Designing a nanobody against a Leptonema Hpt domain protein

The surface this nanobody covered on the Hpt domain protein from Leptonema was mostly helical. It combined nonpolar side chains and small glycine and alanine residues, which let a loop approach closely, with acidic and basic groups available for pairing.

Target sequence: MSRIRLEVSKELEDIMPLFLDTVSKNISSIHDALQSGDFETVRTLGHRMKGAGGGYGFDRVTELGREIEIAAKESNAARCRSLNEELSQLMANTDIVFVDKPL

Starting nanobody: QVQLQESGGGLVQAGDSLRLSCAASGRTSSIGAMGWFRQAPGKEREFVAGIGRNGRTTHYADFVKGRFTISRDNVKNTVYLQMNSLKPEDTAVYYCAADLLNIDGVDPDYIDYWGQGTQVTVSS

Folding the sequences together gives this model.
Amino acid sequence: MSRIRLEVSKELEDIMPLFLDTVSKNISSIHDALQSGDFETVRTLGHRMKGAGGGYGFDRVTELGREIEIAAKESNAARCRSLNEELSQLMANTDIVFVDKPL
Amino acid sequence: QVQLQESGGGLVQAGDSLRLSCAASGRTSSIGAMGWFRQAPGKEREFVAGIGRNGRTTHYADFVKGRFTISRDNVKNTVYLQMNSLKPEDTAVYYCAADLLNIDGVDPDYIDYWGQGTQVTVSS
Repeated sequence: MSRIRLEVSKELEDIMPLFLDTVSKNISSIHDALQSGDFETVRTLGHRMKGAGGGYGFDRVTELGREIEIAAKESNAARCRSLNEELSQLMANTDIVFVDKPL
Repeated sequence: QVQLQESGGGLVQAGDSLRLSCAASGRTSSIGAMGWFRQAPGKEREFVAGIGRNGRTTHYADFVKGRFTISRDNVKNTVYLQMNSLKPEDTAVYYCAADLLNIDGVDPDYIDYWGQGTQVTVSS
């Protein structure tokens, strides 16, 4: 997995760590929900990440959130697991750099 | 962790104005977007207006656009809804809402925190 540099406005410096922590916790919650067949939880967490990623300039989280929501609506556990692993790898391989740019 | 308290509701006549306030307390630094929803008896709760963390990005439901204005004071951790030209159809309990994750606007499908609501009654 290649490293990804995400340039984020300095205006988000105080809240970006909370966003990243939340995504990490969602990855764990999706993993647990899939083990118990709880697709409603998976759908909900996917939906929320789909809605939130754009505000932080992290479009790949938005895209993965959307795909997770879709796969969960279809009760497609294998697809949900694959997407959640991709999200985990994205988070592990992304470096956040705060820069002077407008929101 | 975050508490939301609405105020400013009441009984008014059609055509009147009313200003709702919602004070946030607790871990307010973690709050992203905030907004207002309403629920009339026997109806589903519906989005009214939302405002981003920056206090500049605003969103309005089609049915209230032009009559209502949302604003936010991040020093006071308070969001406001100025309601002008009120109609009997605006009668509802108005709820303050806050999202932790979304910073551009509230997600009508998922809200992290709700207030207790304040009654607005508009008589003809």

Numbering runs sequentially along each chain rather than following an antibody scheme. At the start, the binder's CDR3 loop supplied most contacts, with help from CDR2. Each candidate was built on the best design so far, called the baseline, and compared with it. All structures and binding effects here were computed and would need experimental confirmation.

Candidate 1. R53→V changed a CDR2 arginine that formed a salt bridge with target D14 and rested against target I15. The change was classified as strongly reducing predicted affinity. No reliable binding arrangement emerged. Valine is short and uncharged, so losing the bridge was a likely cause.

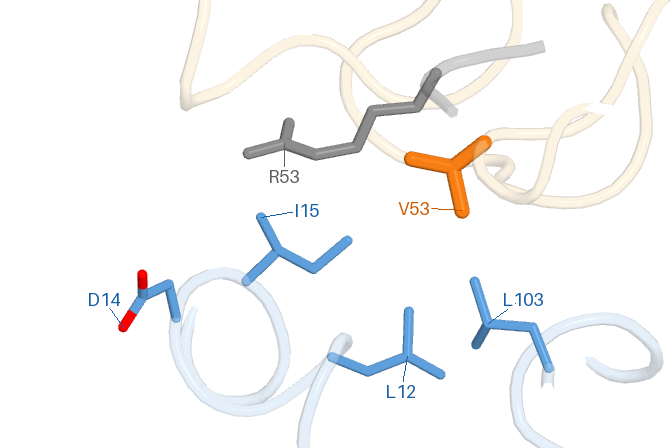
R53→V near target L12, D14, I15 and L103, with the old side chain gray, the new one orange and target residues blue. Here and below, any dashes link polar atoms that lie close in one sampled model; the discussion ignores those that don't recur across predictions.

Candidate 2. S30→G removed a CDR1 side chain that grazed target I15 and L18. It left predicted affinity about the same and was not kept. Glycine made the same light contacts, while binder L101 gained packing against target R48 and binder N102 lost its hydrogen bond to the target A52 backbone. The serine apparently contributed little.

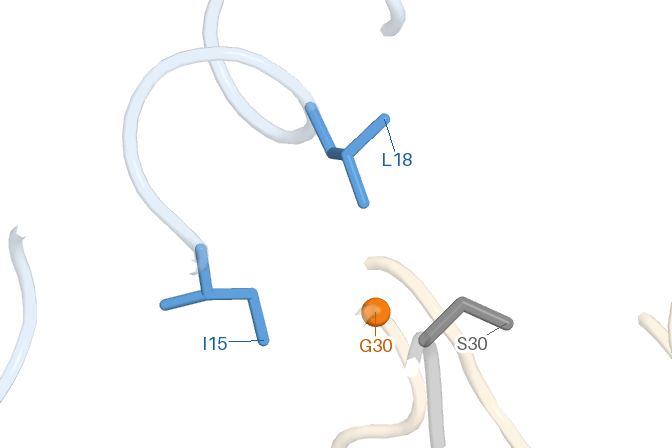
S30→G beside target I15 and L18.

Candidate 3. D107→F replaced a CDR3 aspartate that hydrogen-bonded to target H47. It yielded a binder expected to grip far less firmly than the baseline. The complex could not be modelled with confidence. Phenylalanine cannot supply that hydrogen bond, and its bulk may also have been hard to accommodate.

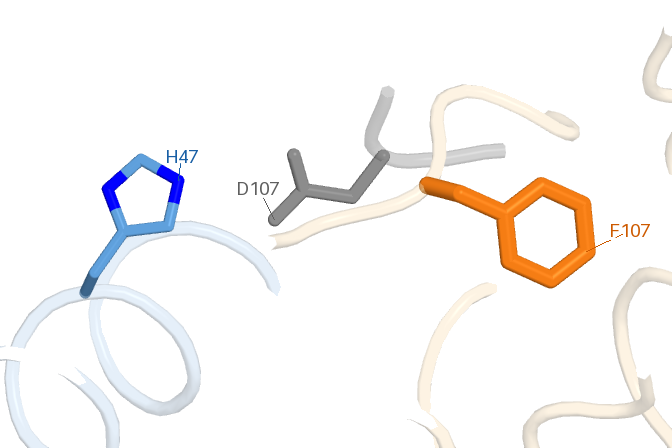
D107→F beside target H47.

Candidate 4. I103→E + D107→T + D109→Q + D112→N altered CDR3. Binder I103 had packed against target L12, G55 and Y56, binder D107 and D109 had met target H47, and binder D112 had paired with target R48. The predicted effect on binding was a large reduction. The binder's placement became uncertain. Putting a charge on a nonpolar patch while removing acids from a basic one offered a plausible explanation, though no single change could be blamed.

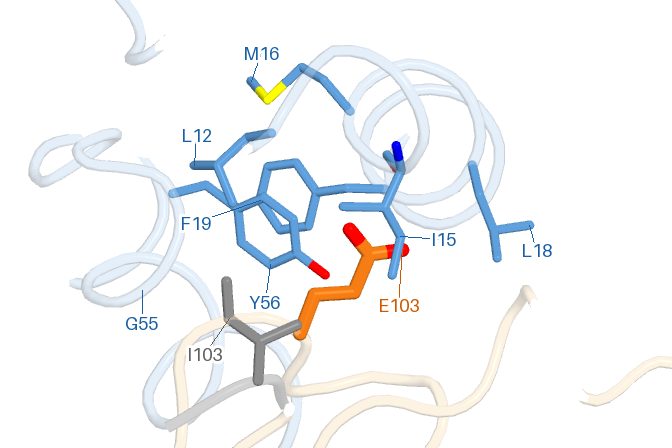
I103→E overlaid on the earlier pose, near target residues including L12, G55 and Y56.

Candidate 5. The binder was altered by L101→Y, at a CDR3 leucine that nestled against target F19, T22 and A52 and made a backbone hydrogen bond to target Y56. Its predicted grip was loosened. No dependable pose was found, but tyrosine's size and polar hydroxyl may have suited this largely nonpolar site poorly.

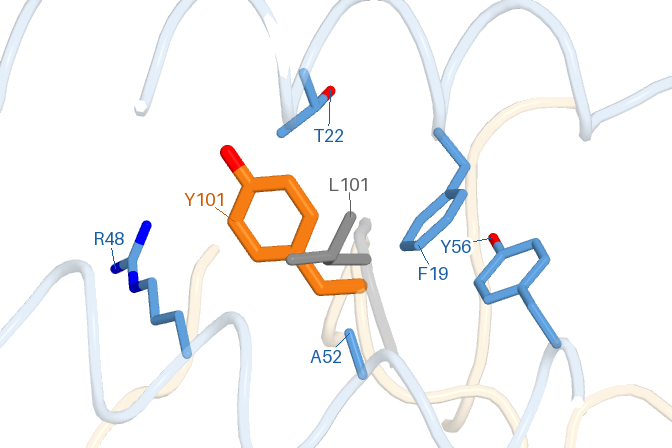
L101→Y among target F19, T22, R48, A52 and Y56.

Candidate 6. L100→F + N102→M + I103→M + D104→N reworked CDR3. Binder L100 had brushed target I15 and Y56, and binder D104 target G54 and G55. Between them, N102 had packed and hydrogen-bonded at target A52, and I103 had covered target L12, G55 and Y56. The combination greatly weakened predicted binding. The new contacts were uncertain, though reshaping so much of a close-fitting loop may have spoiled its fit.

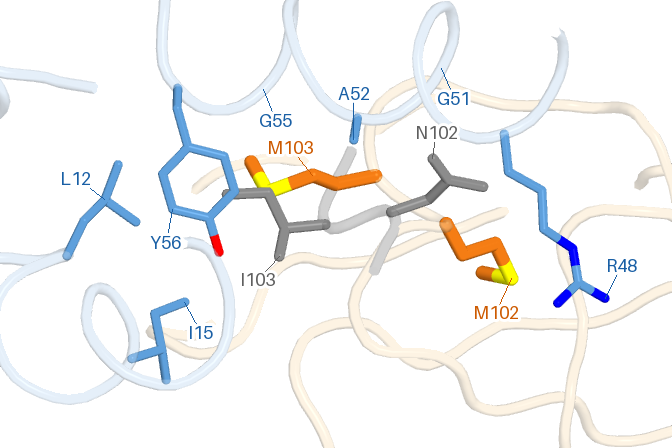
I103→M and N102→M near target residues including G51, A52, G55 and Y56.

Candidate 7. N54→Y changed a CDR2 asparagine that had no consistent contact with the target. The prediction classed it as affinity-enhancing, and it became the baseline. The tyrosine hydrogen-bonded to the target E11 backbone and lay against target L12 and L103, although binder I103 lost its contact with L12. A long ring with a polar tip probably reached surface that asparagine could not.

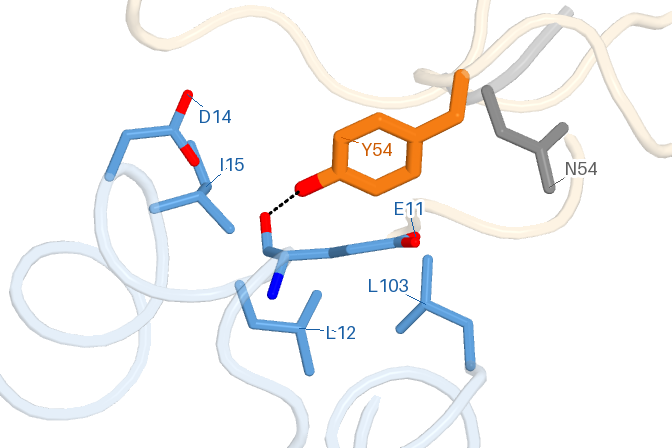
N54→Y near target E11, L12, D14, I15 and L103.

Candidate 8. L101→Q + D109→S + D112→E changed the CDR3 leucine against target F19, T22 and A52, an aspartate now only grazing target H47, and the aspartate paired with target R48. Together they lowered predicted affinity sharply. No convincing complex emerged. A polar glutamine in the leucine's place was one likely cost, and the longer acid at binder position 112 may have been another.

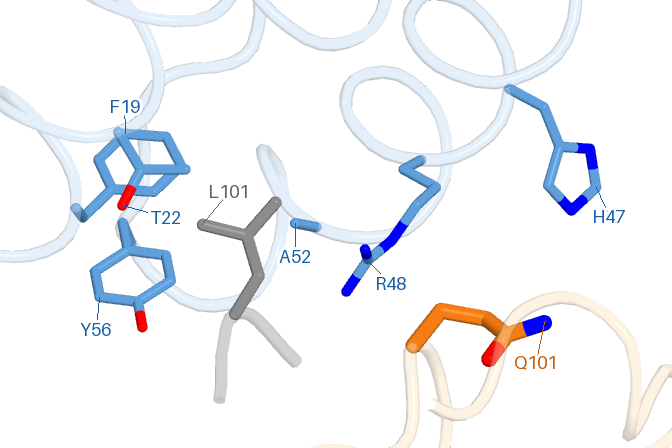
L101→Q overlaid on the earlier pose, near target F19, T22, H47, R48, A52 and Y56.

Candidate 9. S30→N + R53→Q + I103→L + D112→N involved all three binding loops. The serine had skimmed target I15 and L18, the isoleucine had met target G55 and Y56, and the arginine and aspartate had bridged to target D14 and R48, respectively. The resulting binder was predicted to hold much less firmly. Its position was unresolved, but neutralizing two salt bridge partners at once probably mattered.

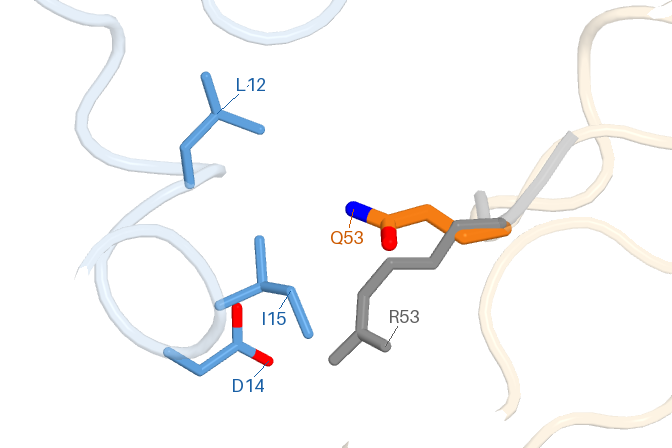
R53→Q overlaid on the earlier pose, near target L12, D14 and I15.

Candidate 10. S30→R + Y54→V + R56→Y + L101→F replaced the serine near target L18, the newly added tyrosine, a CDR2 arginine now paired with target E11, and the leucine against target F19. The computed effect on binding was a large reduction. Binder R30 packed against target L18, and binder F101 added target V23, R48 and M49 to the leucine's contacts. Binder D99 also bridged to target R48, and binder N102 settled against target A52. However, the valine retained only target L103, and the tyrosine at binder position 56 made no stable contact. The CDR2 losses plausibly outweighed any gains.

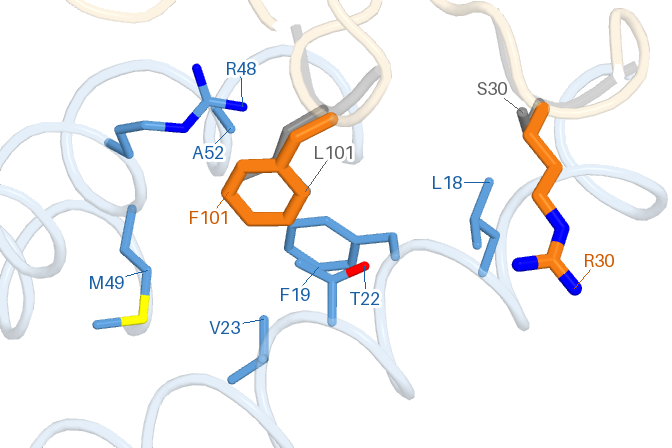
L101→F and S30→R near target residues including L18, F19, T22, V23 and M49.

Candidate 11. The binder was altered by Y54→D + I103→L + Y110→D. The old residues had touched, in order, target E11, L12 and L103; target G55 and Y56; and, from CDR3, target T44 and R48. Its modelled grip was greatly loosened. No trustworthy pose remained. Exchanging two broad rings for small, charged side chains probably removed useful packing.

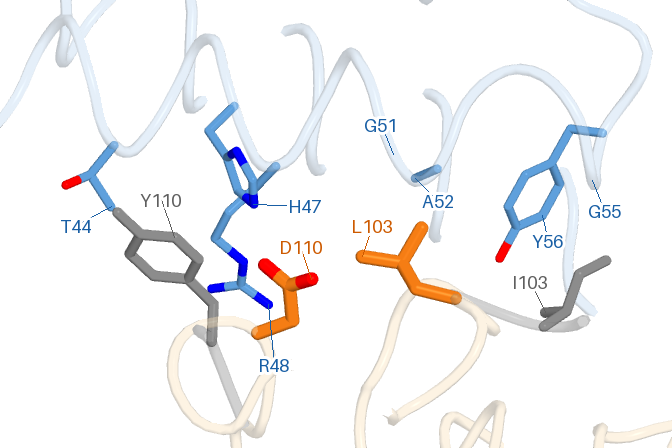
I103→L and Y110→D overlaid on the earlier pose, near target residues including T44, R48, G55 and Y56.

Candidate 12. L101→F, this time alone, replaced the leucine against target F19, T22 and A52. It weakened predicted binding. Phenylalanine kept those contacts and the backbone hydrogen bond to target Y56, and also reached target R48 and M49. Binder D99 gained a salt bridge to target R48, and binder N102 packed against target A52. These added contacts did not explain the decline.

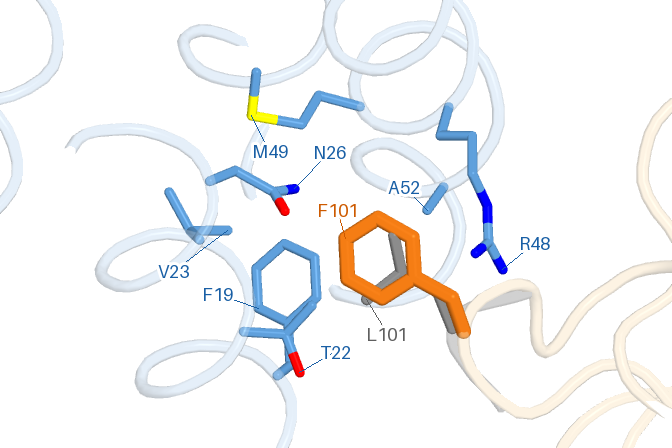
L101→F among target F19, T22, V23, N26, R48, M49 and A52.

Candidate 13. N102→M changed a CDR3 asparagine that only brushed target R48, G51 and A52 in this baseline. It was predicted to be roughly affinity-neutral and was not carried forward. Methionine lay across target G51 and A52, and binder D99 paired with target R48. The flexible, nonpolar side chain seemed to fit over these small residues without a clear benefit.

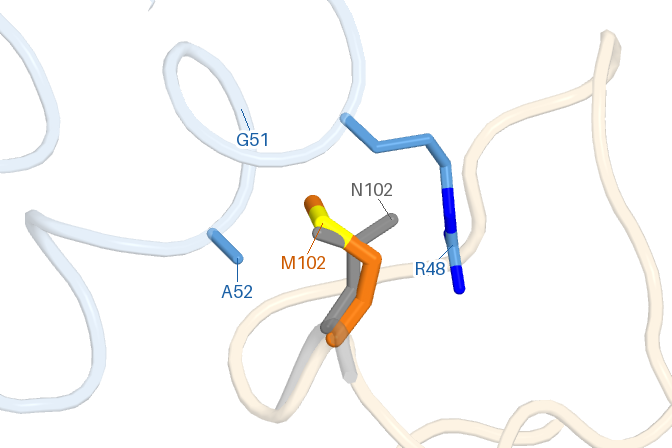
N102→M beside target R48, G51 and A52.

Candidate 14. Y54→S + T57→R + D104→R + D109→E replaced the tyrosine at target E11, L12 and L103, a CDR2 threonine without a stable contact, and aspartates grazing target G55 and H47. This lowered computed affinity substantially. The binder shifted, and neither its S54 nor its R104 held a contact. Binder R57 packed and hydrogen-bonded at target L103, binder E109 engaged target R43, H47 and R48, and binder Y110 reached target G51. These gains may have been too small to offset losing the tyrosine.

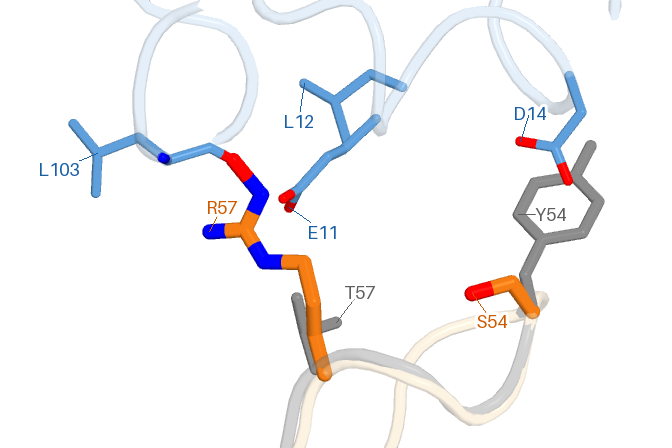
Y54→S and T57→R near target E11, L12, D14 and L103, with the old binder overlaid on the new pose.

Candidate 15. Y54→L + R56→Y + D107→Q changed both CDR2 residues that engaged target E11, plus the aspartate hydrogen-bonded to target H47. It yielded a binder expected to grip far less firmly. The pose was too uncertain to interpret, but losing both the hydroxyl and the positive charge directed at E11 was a plausible cause.

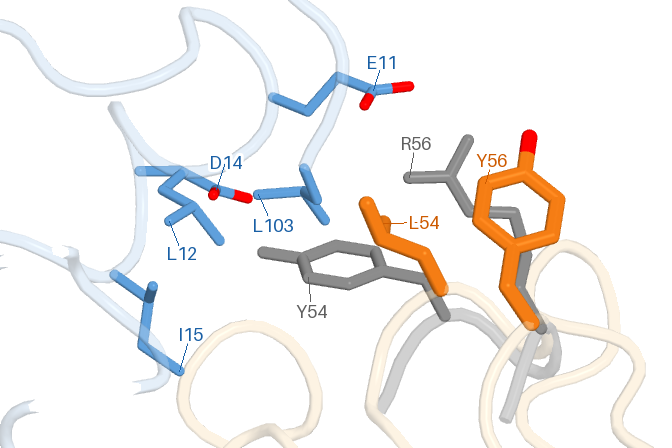
Y54→L and R56→Y near target E11, L12, D14, I15 and L103.

Candidate 16. R56→Y + L101→M + D107→N replaced the arginine paired with target E11, the leucine against target F19, T22 and A52, and the aspartate at target H47. The predicted effect was a large reduction in binding. No reliable structure resulted. Removing two charged partners may have hurt, though that could not be separated from the methionine's effect.

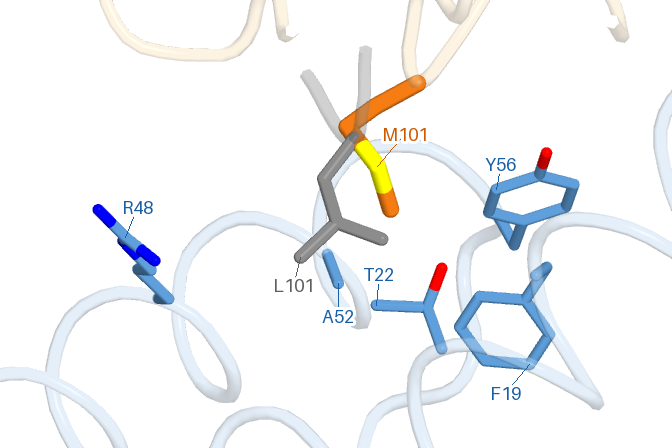
L101→M among target F19, T22, R48, A52 and Y56.

Candidate 17. CDR3 was altered by L101→F + N102→M + D109→E + I111→V. The leucine had packed against target F19, T22 and A52, the asparagine had brushed target R48, G51 and A52, the aspartate had grazed target H47, and the isoleucine had no stable contact. The predicted grip was tightened, and all four changes entered the baseline. Binder F101 added target V23, R48 and M49, while binder M102 covered target G51 and A52. Binder E109 formed a salt bridge with target R43 and both packed against and hydrogen-bonded to target H47. The valine stayed out of contact. Since L101→F alone had been unfavorable and N102→M neutral, the gain may have come from glutamate's longer reach, an indirect effect of valine, or the changes working together.

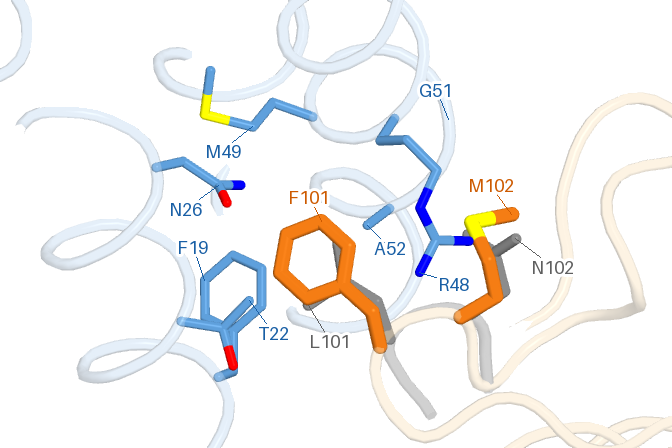
L101→F and N102→M near target residues including F19, T22, M49, G51 and A52.

Candidate 18. I103→L moved a branch in the CDR3 side chain lying against target G55 and Y56. It weakened modelled binding. Leucine touched the same residues, but binder E109 lost its hydrogen bond to target H47. Isoleucine's branching close to the backbone may have helped maintain the loop's shape.

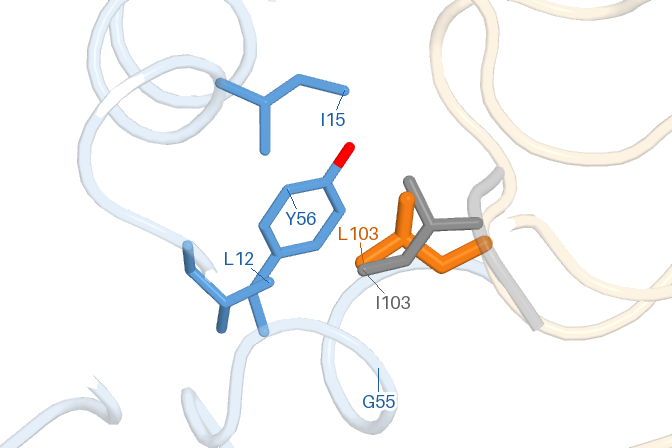
I103→L near target L12, I15, G55 and Y56.

Candidate 19. S29→M + T57→S + D99→N changed CDR1 and CDR2 residues without stable contacts, and a CDR3 aspartate now paired with target R48. The combination was predicted to be affinity-enhancing and became the baseline. Binder M29 lightly touched target D14, I15 and L18, and binder Y54 gained a hydrogen bond to D14. The new serine and asparagine held no contacts, and binder E109 lost its bridge to target R43. With two salt bridges gone, the contacts did not readily explain the gain.

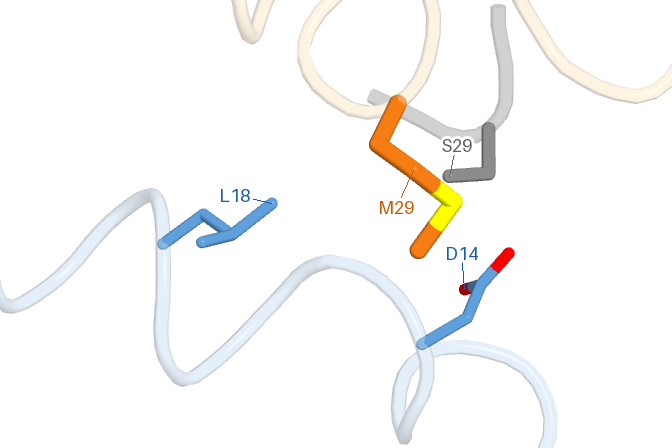
S29→M beside target D14 and L18.

Candidate 19 was the best design overall, with a confidently modelled interface and far better predicted binding than the start. It carried S29→M + N54→Y + T57→S + D99→N + L101→F + N102→M + D109→E + I111→V.

Final sequence: QVQLQESGGGLVQAGDSLRLSCAASGRTMSIGAMGWFRQAPGKEREFVAGIGRYGRSTHYADFVKGRFTISRDNVKNTVYLQMNSLKPEDTAVYYCAANLFMIDGVDPEYVDYWGQGTQVTVSS

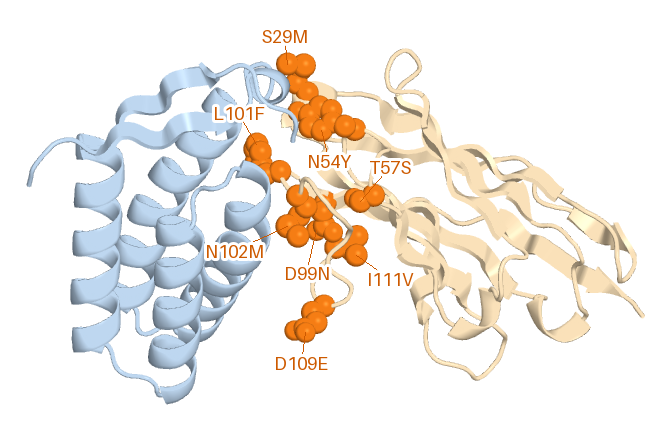
The final complex, with the target pale blue, the binder pale orange and side chains that differ from the start as orange spheres.

In CDR2, the predictions favored arginines at binder positions 53 and 56, facing target D14 and E11. Between them, they favored a tyrosine at 54 that could both hydrogen-bond and pack against target L12 and L103. This was the only change shown to improve predicted binding on its own.

In CDR3, they favored nonpolar side chains at 101 to 103. In the final model, binder F101 lay against target I15, L18, F19 and T22, binder M102 covered target G51 and A52, and binder I103 met target L12, G55 and Y56. The phenylalanine and methionine were favored only as part of a combination. Around target H47 and R48, the preferred binder offered acids at 107, 109 and 112 and a tyrosine ring at 110.

The predictions argued against swapping binder R53 or D107 for nonpolar residues, putting polar side chains at 101 or 103, or giving up either contacting tyrosine, although much of that evidence came from grouped changes. Shape appeared to matter as well as chemistry: even leucine was a poorer substitute for binder I103, and extra contacts alone did not ensure better predicted binding.